# Antibody Fv substitutions against a Pseudomonadota GTP-binding protein

Target GTP-binding protein: MNVDHHDLHHEFPEYAEAIHGLKISSKHFARLFDEYHALTSKVEALEDNGSPVADTELEGMKKQRLKLKDELYAMLKAGKA

Starting Fv, numbered sequentially along each chain: VH: QVQLVQSGAEVKKPGSSVKVSCKASGGISYLSAYSWVRQAPGQGLEWMGWIKILLASTNYAQKFQGRVIITADESSNTAYMELNSLKSEDTAVYYCAKGDDLDDSSDSDFDLFAMDIWGQGTMVTVSS VL: DIVLTQTPLSLPVSLGDQASISCRSSQSLLNSNGKTNLHWYLQKPGQSPKLLIYKVSNRASGVPDRFSGSGSGTDFTLKISRVEAEDLGVYFCSQVDYEGDITFGAGTKLELK

Folding the sequences together gives this model.
């Protein structure tokens, strides 16, 4: 599995401490964090293997991954404020 | 169109358990989430819990914590709700529901809980 | 738990009337990303609930434009500009909190005078 370039720590290195803190203190953040990485792993596996899933399904997964990333970022940004 | 078809009515004795099924005609995807909502005769709607398919993660209403188990089986395209230690006050219609795909929101987690698609309901009667 | 209080509990109308239903929450429903997960459902007798309005003001697919939702914070309103016979039934508001817990209002029965 090749998820290191989409890992949230690599996406937002300046927020490393905030990521750790929110994973512990926020059930909602922890849930979304896990979903982001699970979905990222699923998308990357499908792309690497040339999966037979429909293009619209894979596109939907990528769109959801972006929505999760944006929501996680908003929480990280609000936590530093 | 996606449809949610639930298992048939059940009559149960107090102390027993019930497991209601909810089959999705369009299948279950990793992006799906399913809620279970019940309605006692003449009463309002009461949320019991949900399952998100991606990680099989669940969230239960505090009232039902310890008595309800919500699961999903992707191979059969079916979600399940099991309610244990039944009491007469558990007599109700039990609904499964799912949210539709959202078109313009960055609040991705909770868009699935605007429950657009509902099953027909399953009457569970608990009587001695 | 967030409590949703609907008023009135019963709303008698004549066909063609304007109807207005209130939903008040015990806490602000404005989340940190500026969104509000307040939804409205209609349940006709013997039927499953049907989504009408999601996220305060968005009409679900197939819902006529005579239905509108508004509000913010703790106070929300569903309006029907001209009631038709198919609009009769029980209306529920619903919310999803930050932890993913869902609650419903007690319902408002829209019925003929």
């Amino acid at each position: 599995m090749n998820v290191d370039h989409h890992d949230l720590h690599h996406e937002f290195p300046e927020y490393a401490e905030a990521i750790h803190g929110l994973k512990i203190s926020s059930k909602h953040f922890a849930r979304l964090f896990d979903e982001y990485h699970a979905l990222t792993s699923k998308v990357e596996a499908l792309e690497d293997n040339g999966s037979p899933v429909a293009d619209t399904e894979l596109e939907g997964m990528k769109k959801q991954r972006l929505k999760l990333k944006d929501e996680l970022y908003a929480m990280l940004k609000a936590g530093k404020a | 169109q996606v449809q949610l078809v639930q298992s048939g009515a059940e009559v149960k004795k107090p102390g027993s358990s019930v497991k209601v099924s909810c089959k999705a005609s369009g299948g279950i995807s990793y992006l799906s989430a399913y809620s279970w909502v019940r309605q006692a005769p003449g009463q309002g709607l009461e949320w019991m819990g949900w399952i998100k398919i991606l990680l099989a993660s669940t969230n239960y209403a505090q009232k039902f914590q310890g008595r309800v188990i919500i699961t999903a089986d992707e191979s059969s395209n079916t979600a399940y709700m099991e309610l244990n230690s039944l009491k007469s006050e558990d007599t109700a219609v039990y609904y499964c529901a799912k949210g539709d795909d959202l078109d313009d929101s960055s609040d991705s987690d909770f868009d699935l809980f605007a429950m657009d698609i509902w099953g027909q309901g399953t009457m569970v009667t608990v009587s001695s | 738990d967030i409590v949703l209080t609907q008023t009135p509990l019963s709303l008698p109308v004549s066909l063609g009337d304007q109807a207005s239903i209130s939903c008040r929450s015990s806490q602000s429903l404005l989340n940190s990303n500026g969104k509000t997960n307040l939804h409205w459902y209609l349940q006709k007798p013997g039927q499953s609930p049907k989504l009408l309005i999601y996220k305060v003001s968005n009409r679900a697919s197939g819902v006529p434009d005579r239905f509108s939702g508004s509000g913010s914070g703790t106070d929300f309103t569903l309006k029907i500009s001209r009631v038709e016979a198919e609009d009769l039934g029980v209306y529920f508001c619903s919310q999803v909190d930050y932890e993913g817990d869902i609650t419903f209002g007690a319902g408002t029965k829209l019925e003929l005078k």

Every structure and binding outcome here is a prediction from a computed model of the interface, not a measurement.

## Variant 1

Judged against the starting design, the heavy-chain K52Y + light-chain Y98H variant's predicted hold on the target is looser. Heavy-chain K52, in CDR-H2, forms a salt bridge with target E35, and light-chain Y98, in CDR-L3, rests against target H28. Tyrosine cannot supply lysine's positive charge, which may matter, but the variant has no reliable pose and neither substitution can be blamed alone.

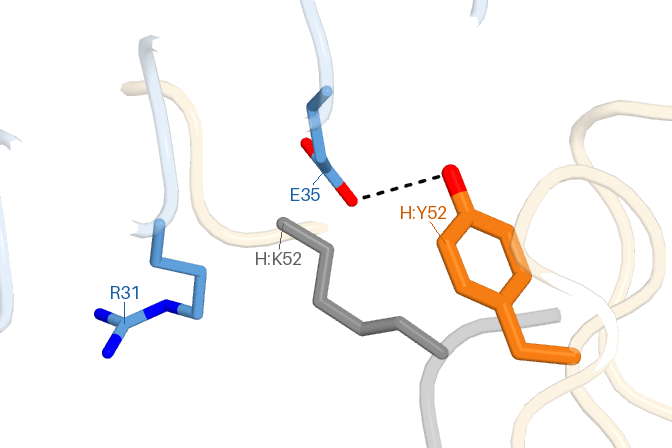
Heavy-chain K52Y near target R31 and E35, with the old side chain gray, the new one orange and target residues blue. Dashes in these pictures mark polar contacts in a single prediction; only those that persist from model to model count as bonds in the text.

## Variant 2

With heavy-chain W50Q + S108R + F110Y, the binder may well bind the target much as before, by prediction. Q50 and Y110 give up their predecessors' packing against target R31 and H28, and R108 only grazes target E71, where serine made a backbone hydrogen bond. The pose shifts, bringing heavy-chain L31 onto target M61 and heavy-chain D111 into a salt bridge with target R31, perhaps offsetting the losses.

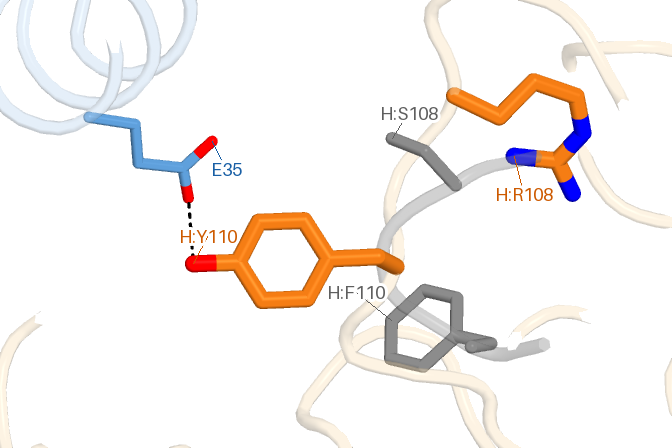
Heavy-chain F110Y and S108R with target E35, the old binder laid onto the new pose.

## Variant 3

I'd call light-chain Y98L neutral for predicted binding. Leucine lies against target H28 just as tyrosine does, suggesting that this contact needs neither an aromatic ring nor a hydroxyl.

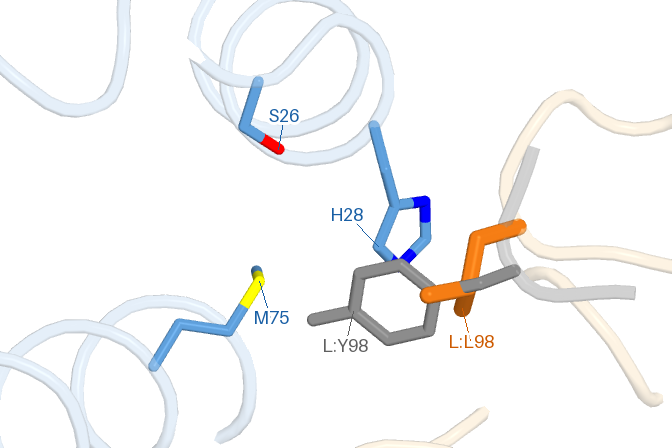
Light-chain Y98L with target S26, H28 and M75.

## Variant 4

Computed outcome of heavy-chain Y30E + L55F + D111G: the complex is about as stable as before. Originally, Y30 in CDR-H1 hydrogen-bonds to target K42 and touches M61, L55 in CDR-H2 covers target D34, E35 and A38, and D111 in CDR-H3 pairs with target K67. The variant's pose is too uncertain to show what replaces these contacts, so the tie is weak evidence that they are dispensable.

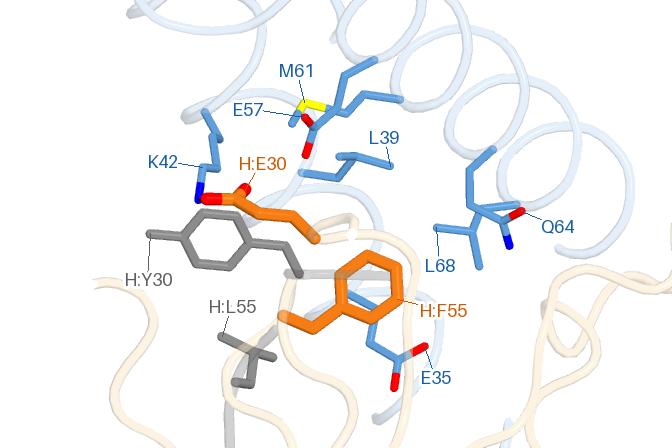
Heavy-chain L55F and Y30E with target residues including E35, L39, K42 and M61.

## Variant 5

Introducing heavy-chain N59Q + L102S is expected to leave binding intact. Position 59 goes from brushing target K27 to brushing R31, and position 102 has no lasting contact either way. Elsewhere, heavy-chain F110 leaves target H28, while heavy-chain D109 escapes its like-charge neighbor, target E35, so a small loss and a small relief may cancel.

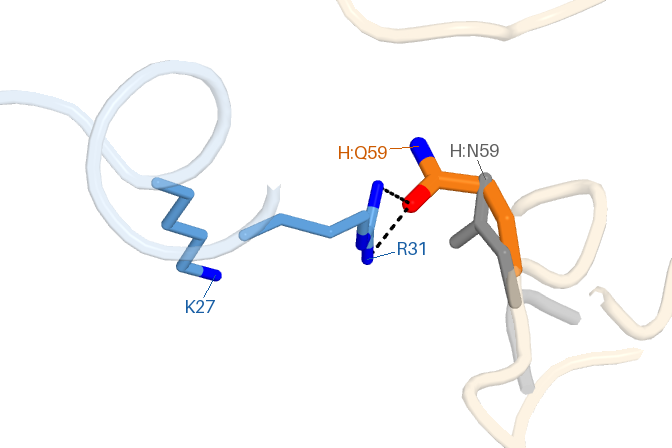
Heavy-chain N59Q with target K27 and R31.

## Variant 6

Judged against the running best, still the starting design, the heavy-chain D109S variant's modeled hold is neither firmer nor looser. In CDR-H3, D109 contacts target H28 and L32 and forms a salt bridge with R31, but sits close to acidic E35. Serine only skims H28 and L32. Removing the charge ends both attraction and repulsion, which plausibly balance.

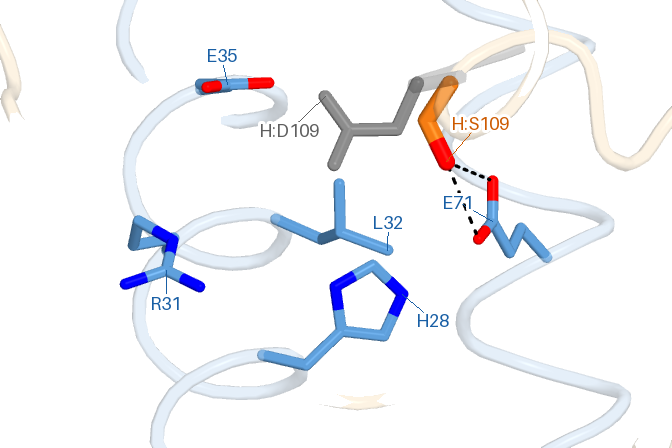
Heavy-chain D109S with target H28, R31, L32, E35 and E71.

## Variant 7

With heavy-chain W50M + L102F + D109E, the binder is predicted to bind about as before. M50 loses tryptophan's contact with target R31, and F102 scarcely reaches target G60. E109 stays against target L32 and near E35 but loses H28 and the R31 salt bridge. Heavy-chain K52 also packs less against target E35. The contacts do not explain why these losses cost so little.

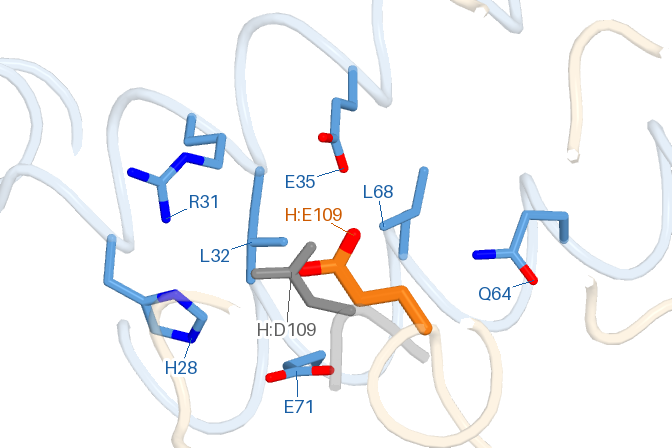
Heavy-chain D109E with target residues including H28, R31, L32 and E35.

## Variant 8

I'd call heavy-chain S106K neutral for modeled binding. This CDR-H3 serine lies at the fringe of target K67 and E71. Lysine could in principle pair with E71, but finds no stable partner.

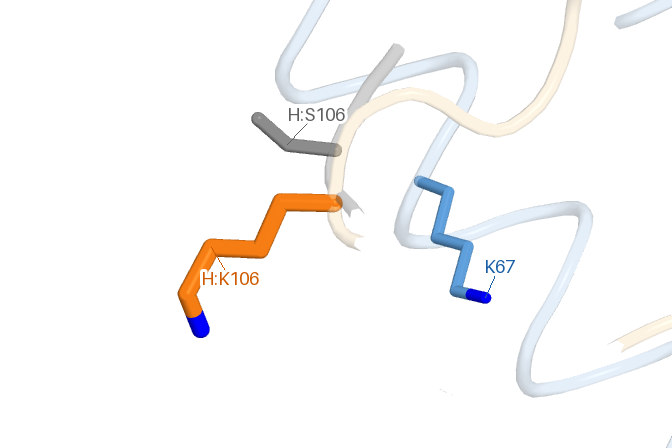
Heavy-chain S106K with target K67.

## Variant 9

Predicted outcome of heavy-chain W50D + S105Y + S108H: it destabilizes the complex. In the running best, W50 leans on target R31, while S105 and S108 make backbone hydrogen bonds to target K67 and E71. Two bulky rings might disturb CDR-H3, or aspartate might suit position 50 poorly, but no dependable pose emerges to distinguish these possibilities.

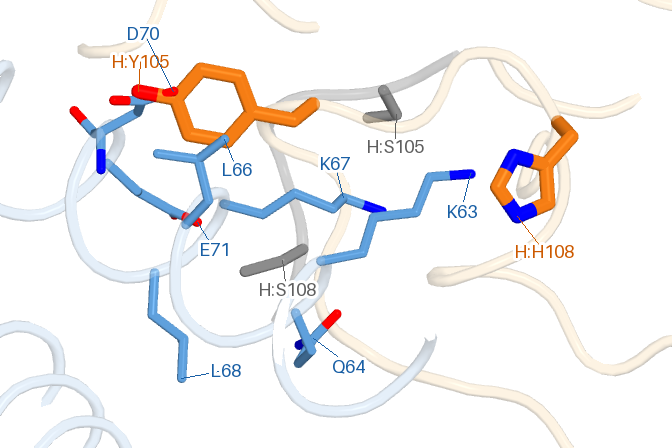
Heavy-chain S108H and S105Y with target residues including K67 and E71, the variant laid onto the earlier design's pose.

## Variant 10

Introducing heavy-chain L55I should leave predicted binding intact. Leucine spans target D34, E35 and A38, whereas isoleucine, branched nearer the backbone, keeps only A38. A hydrophobic contact with that small residue appears sufficient here.

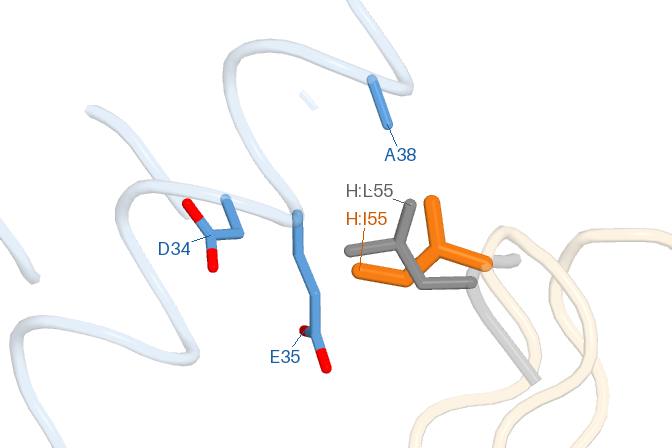
Heavy-chain L55I with target D34, E35 and A38.

## Variant 11

Judged against the running best, the variant with heavy-chain I28T and light-chain Y98L + E99D has a far firmer predicted hold. All three substitutions carry forward.

Heavy-chain position 28 has no persistent contact before or after. Light-chain L98 keeps its packing with target H28 and adds a backbone hydrogen bond to it. The shorter light-chain D99 stays against target K27 but loses a backbone hydrogen bond to R31.

The pose shifts: heavy-chain Y30 gains target L39 and a backbone hydrogen bond to Q64, heavy-chain L31 reaches target L68, and heavy-chain D109 moves clear of target E35. Heavy-chain L54 and L55 lose target L39 and D34, respectively. Better overall seating may explain the gain. Y98L alone is neutral, so at least one other substitution seems necessary.

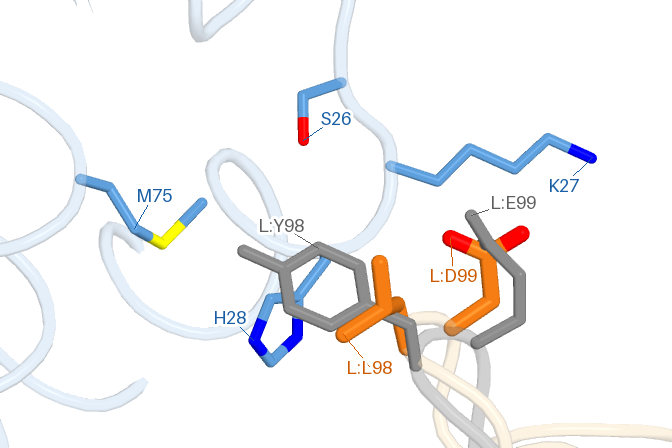
Light-chain E99D and Y98L with target S26, K27, H28 and M75.

## Variant 12

With heavy-chain Y30R, the binder may well bind more avidly, according to the prediction, and this becomes the running best. Tyrosine's contacts with target L39, K42, M61 and Q64 give way to packing and a salt bridge with target E57. Heavy-chain L54 picks up target K42 and M61, although heavy-chain L31 loses target L68. The long, positive arginine likely helps by reaching an acidic partner while leucine covers part of the vacated surface.

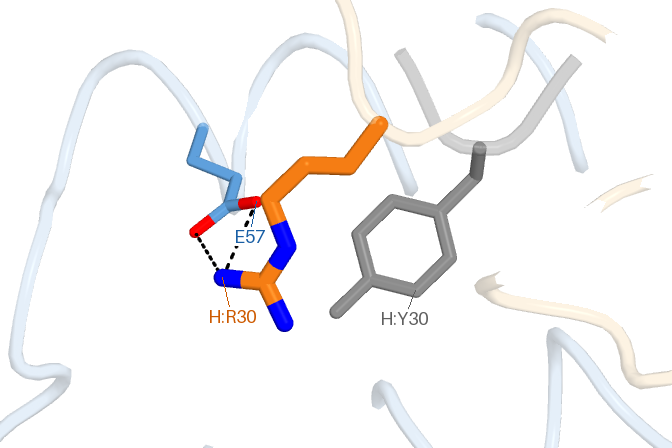
Heavy-chain Y30R with target E57, the old binder laid onto the new pose.

## Variant 13

I'd call heavy-chain S106G + D116G a loser for predicted binding, so it is dropped. Position 106 trades a faint touch on target K67 for one on E71, and position 116 has no sustained contact either way. The contacts do not explain the decline, though two glycines could make CDR-H3 too flexible.

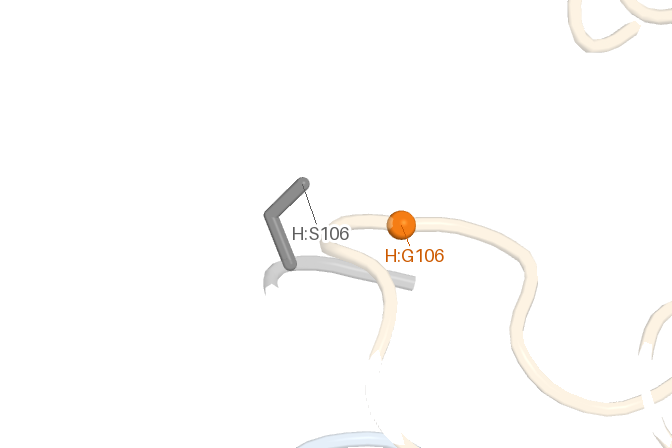
Heavy-chain S106G, the old binder laid onto the new pose, with no target residue close enough to draw.

## Variant 14

Modeled outcome of heavy-chain R30Y + light-chain L98Y: it destabilizes the complex. Heavy-chain Y30 returns to target L39, K42 and M61, giving up the E57 salt bridge, and heavy-chain L54 loses target M61. Light-chain Y98 still contacts target H28, making a backbone hydrogen bond there in place of leucine's to R31. Variant 12 points to arginine's removal as a likely cause, though the light-chain reversion may contribute.

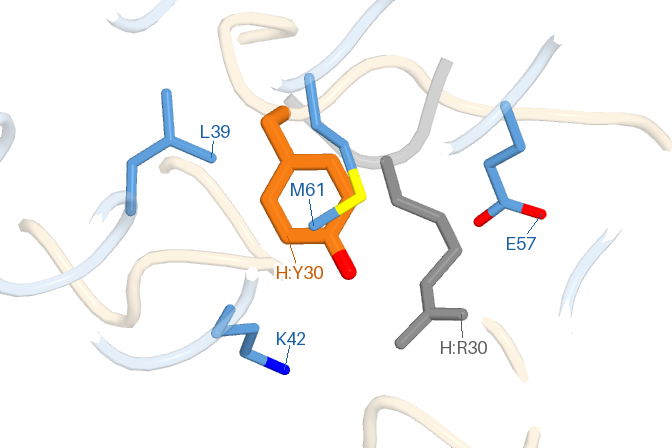
Heavy-chain R30Y with target L39, K42, E57 and M61, the old binder laid onto the new pose.

## Variant 15

Introducing heavy-chain S108T + L112N is predicted to raise binding, and both join the running best. S108 lies against target K67 and hydrogen-bonds to E71, whereas T108 makes a backbone hydrogen bond to K67. Neither residue at 112 holds a target contact.

Heavy-chain F110 now meets target Q64 and heavy-chain D111 forms a salt bridge with target R31, although light-chain K35 comes near the like-charged target K67. A better-positioned CDR-H3 could account for the gain, but neither substitution is tested alone.

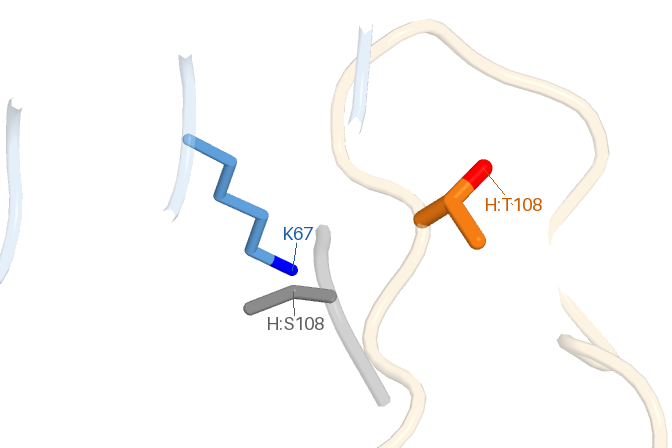
Heavy-chain S108T with target K67, the old binder laid onto the new pose.

## Variant 16

Judged against the running best, the variant with heavy-chain R30Y + D109T and light-chain L98P has a far looser computed hold. Heavy-chain Y30 exchanges the target E57 salt bridge for contact with L39 and M61, and heavy-chain position 109 remains marginal. Light-chain P98 loses leucine's packing with target H28 and backbone hydrogen bond to R31, making one to H28 instead.

As the pose shifts, light-chain D99 gains a backbone hydrogen bond to target R31, but heavy-chain L54, T108 and F110 lose target M61, K67 and Q64, respectively. Proline's backbone constraint may compound the loss of arginine.

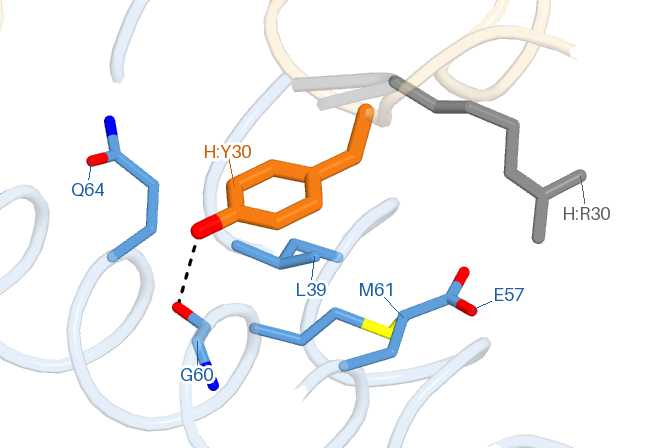
Heavy-chain R30Y with target L39, E57, G60, M61 and Q64.

## Variant 17

With heavy-chain R30Y + T108L + D111G, the binder is expected to bind far less avidly. Y30 again lies on target L39, K42 and M61 instead of pairing with E57. L108 loses the backbone hydrogen bond to target K67, and G111 loses the salt bridge with target R31.

The pose shifts, and heavy-chain L54 and F110 leave target M61 and Q64. Light-chain L98 gains a backbone hydrogen bond to target H28, and like charges no longer crowd target E35, E71 and K67, but losing two salt bridges probably outweighs this.

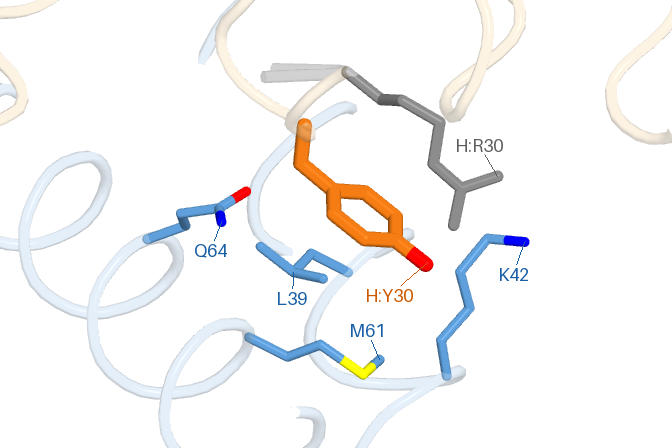
Heavy-chain R30Y with target L39, K42, M61 and Q64, the old binder laid onto the new pose.

## What the predictions favor

The overall best is variant 15, carrying heavy-chain I28T + Y30R + S108T + L112N and light-chain Y98L + E99D. Its interface is confidently modeled, and its predicted binding is far better than the start's.

Final Fv: VH: QVQLVQSGAEVKKPGSSVKVSCKASGGTSRLSAYSWVRQAPGQGLEWMGWIKILLASTNYAQKFQGRVIITADESSNTAYMELNSLKSEDTAVYYCAKGDDLDDSSDTDFDNFAMDIWGQGTMVTVSS VL: DIVLTQTPLSLPVSLGDQASISCRSSQSLLNSNGKTNLHWYLQKPGQSPKLLIYKVSNRASGVPDRFSGSGSGTDFTLKISRVEAEDLGVYFCSQVDLDGDITFGAGTKLELK

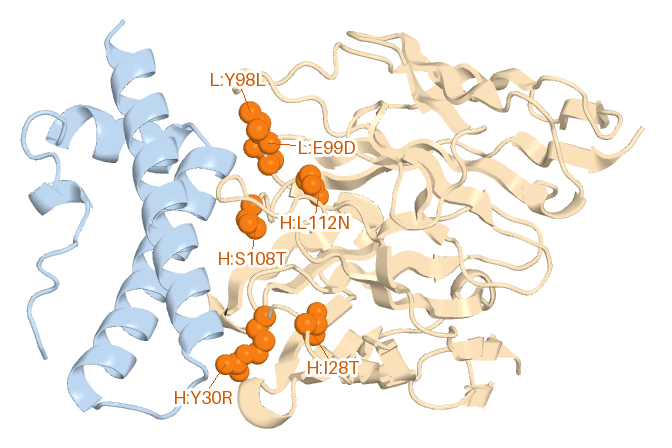
The final complex, with the target pale blue, the binder pale orange and side chains that differ from the start as orange spheres.

The predictions favor complementary charges across the target's helices. The clearest preference is arginine at heavy-chain 30, facing target E57: it is the only gain isolated to one substitution, and every variant restoring tyrosine fares worse. The final model also pairs heavy-chain K52, E74 and D111 with target E35, K42 and R31, respectively, and light-chain D101 with target K27.

Hydrophobic side chains fill in between: heavy-chain L54 against target K42 and M61, heavy-chain L55 over target E35, A38 and L39, and heavy-chain L31 and F110 beside target Q64. In CDR-L3, the favored pair is leucine at 98 against target H28 and a short acid at 99 beside target K27. In CDR-H3, it is a small polar threonine at 108, near target K67, with asparagine at 112.

With less certainty, since these appear only in combinations, the predictions argue against replacing heavy-chain K52 with tyrosine, placing proline at light-chain 98, or adding glycines or paired bulky rings to CDR-H3.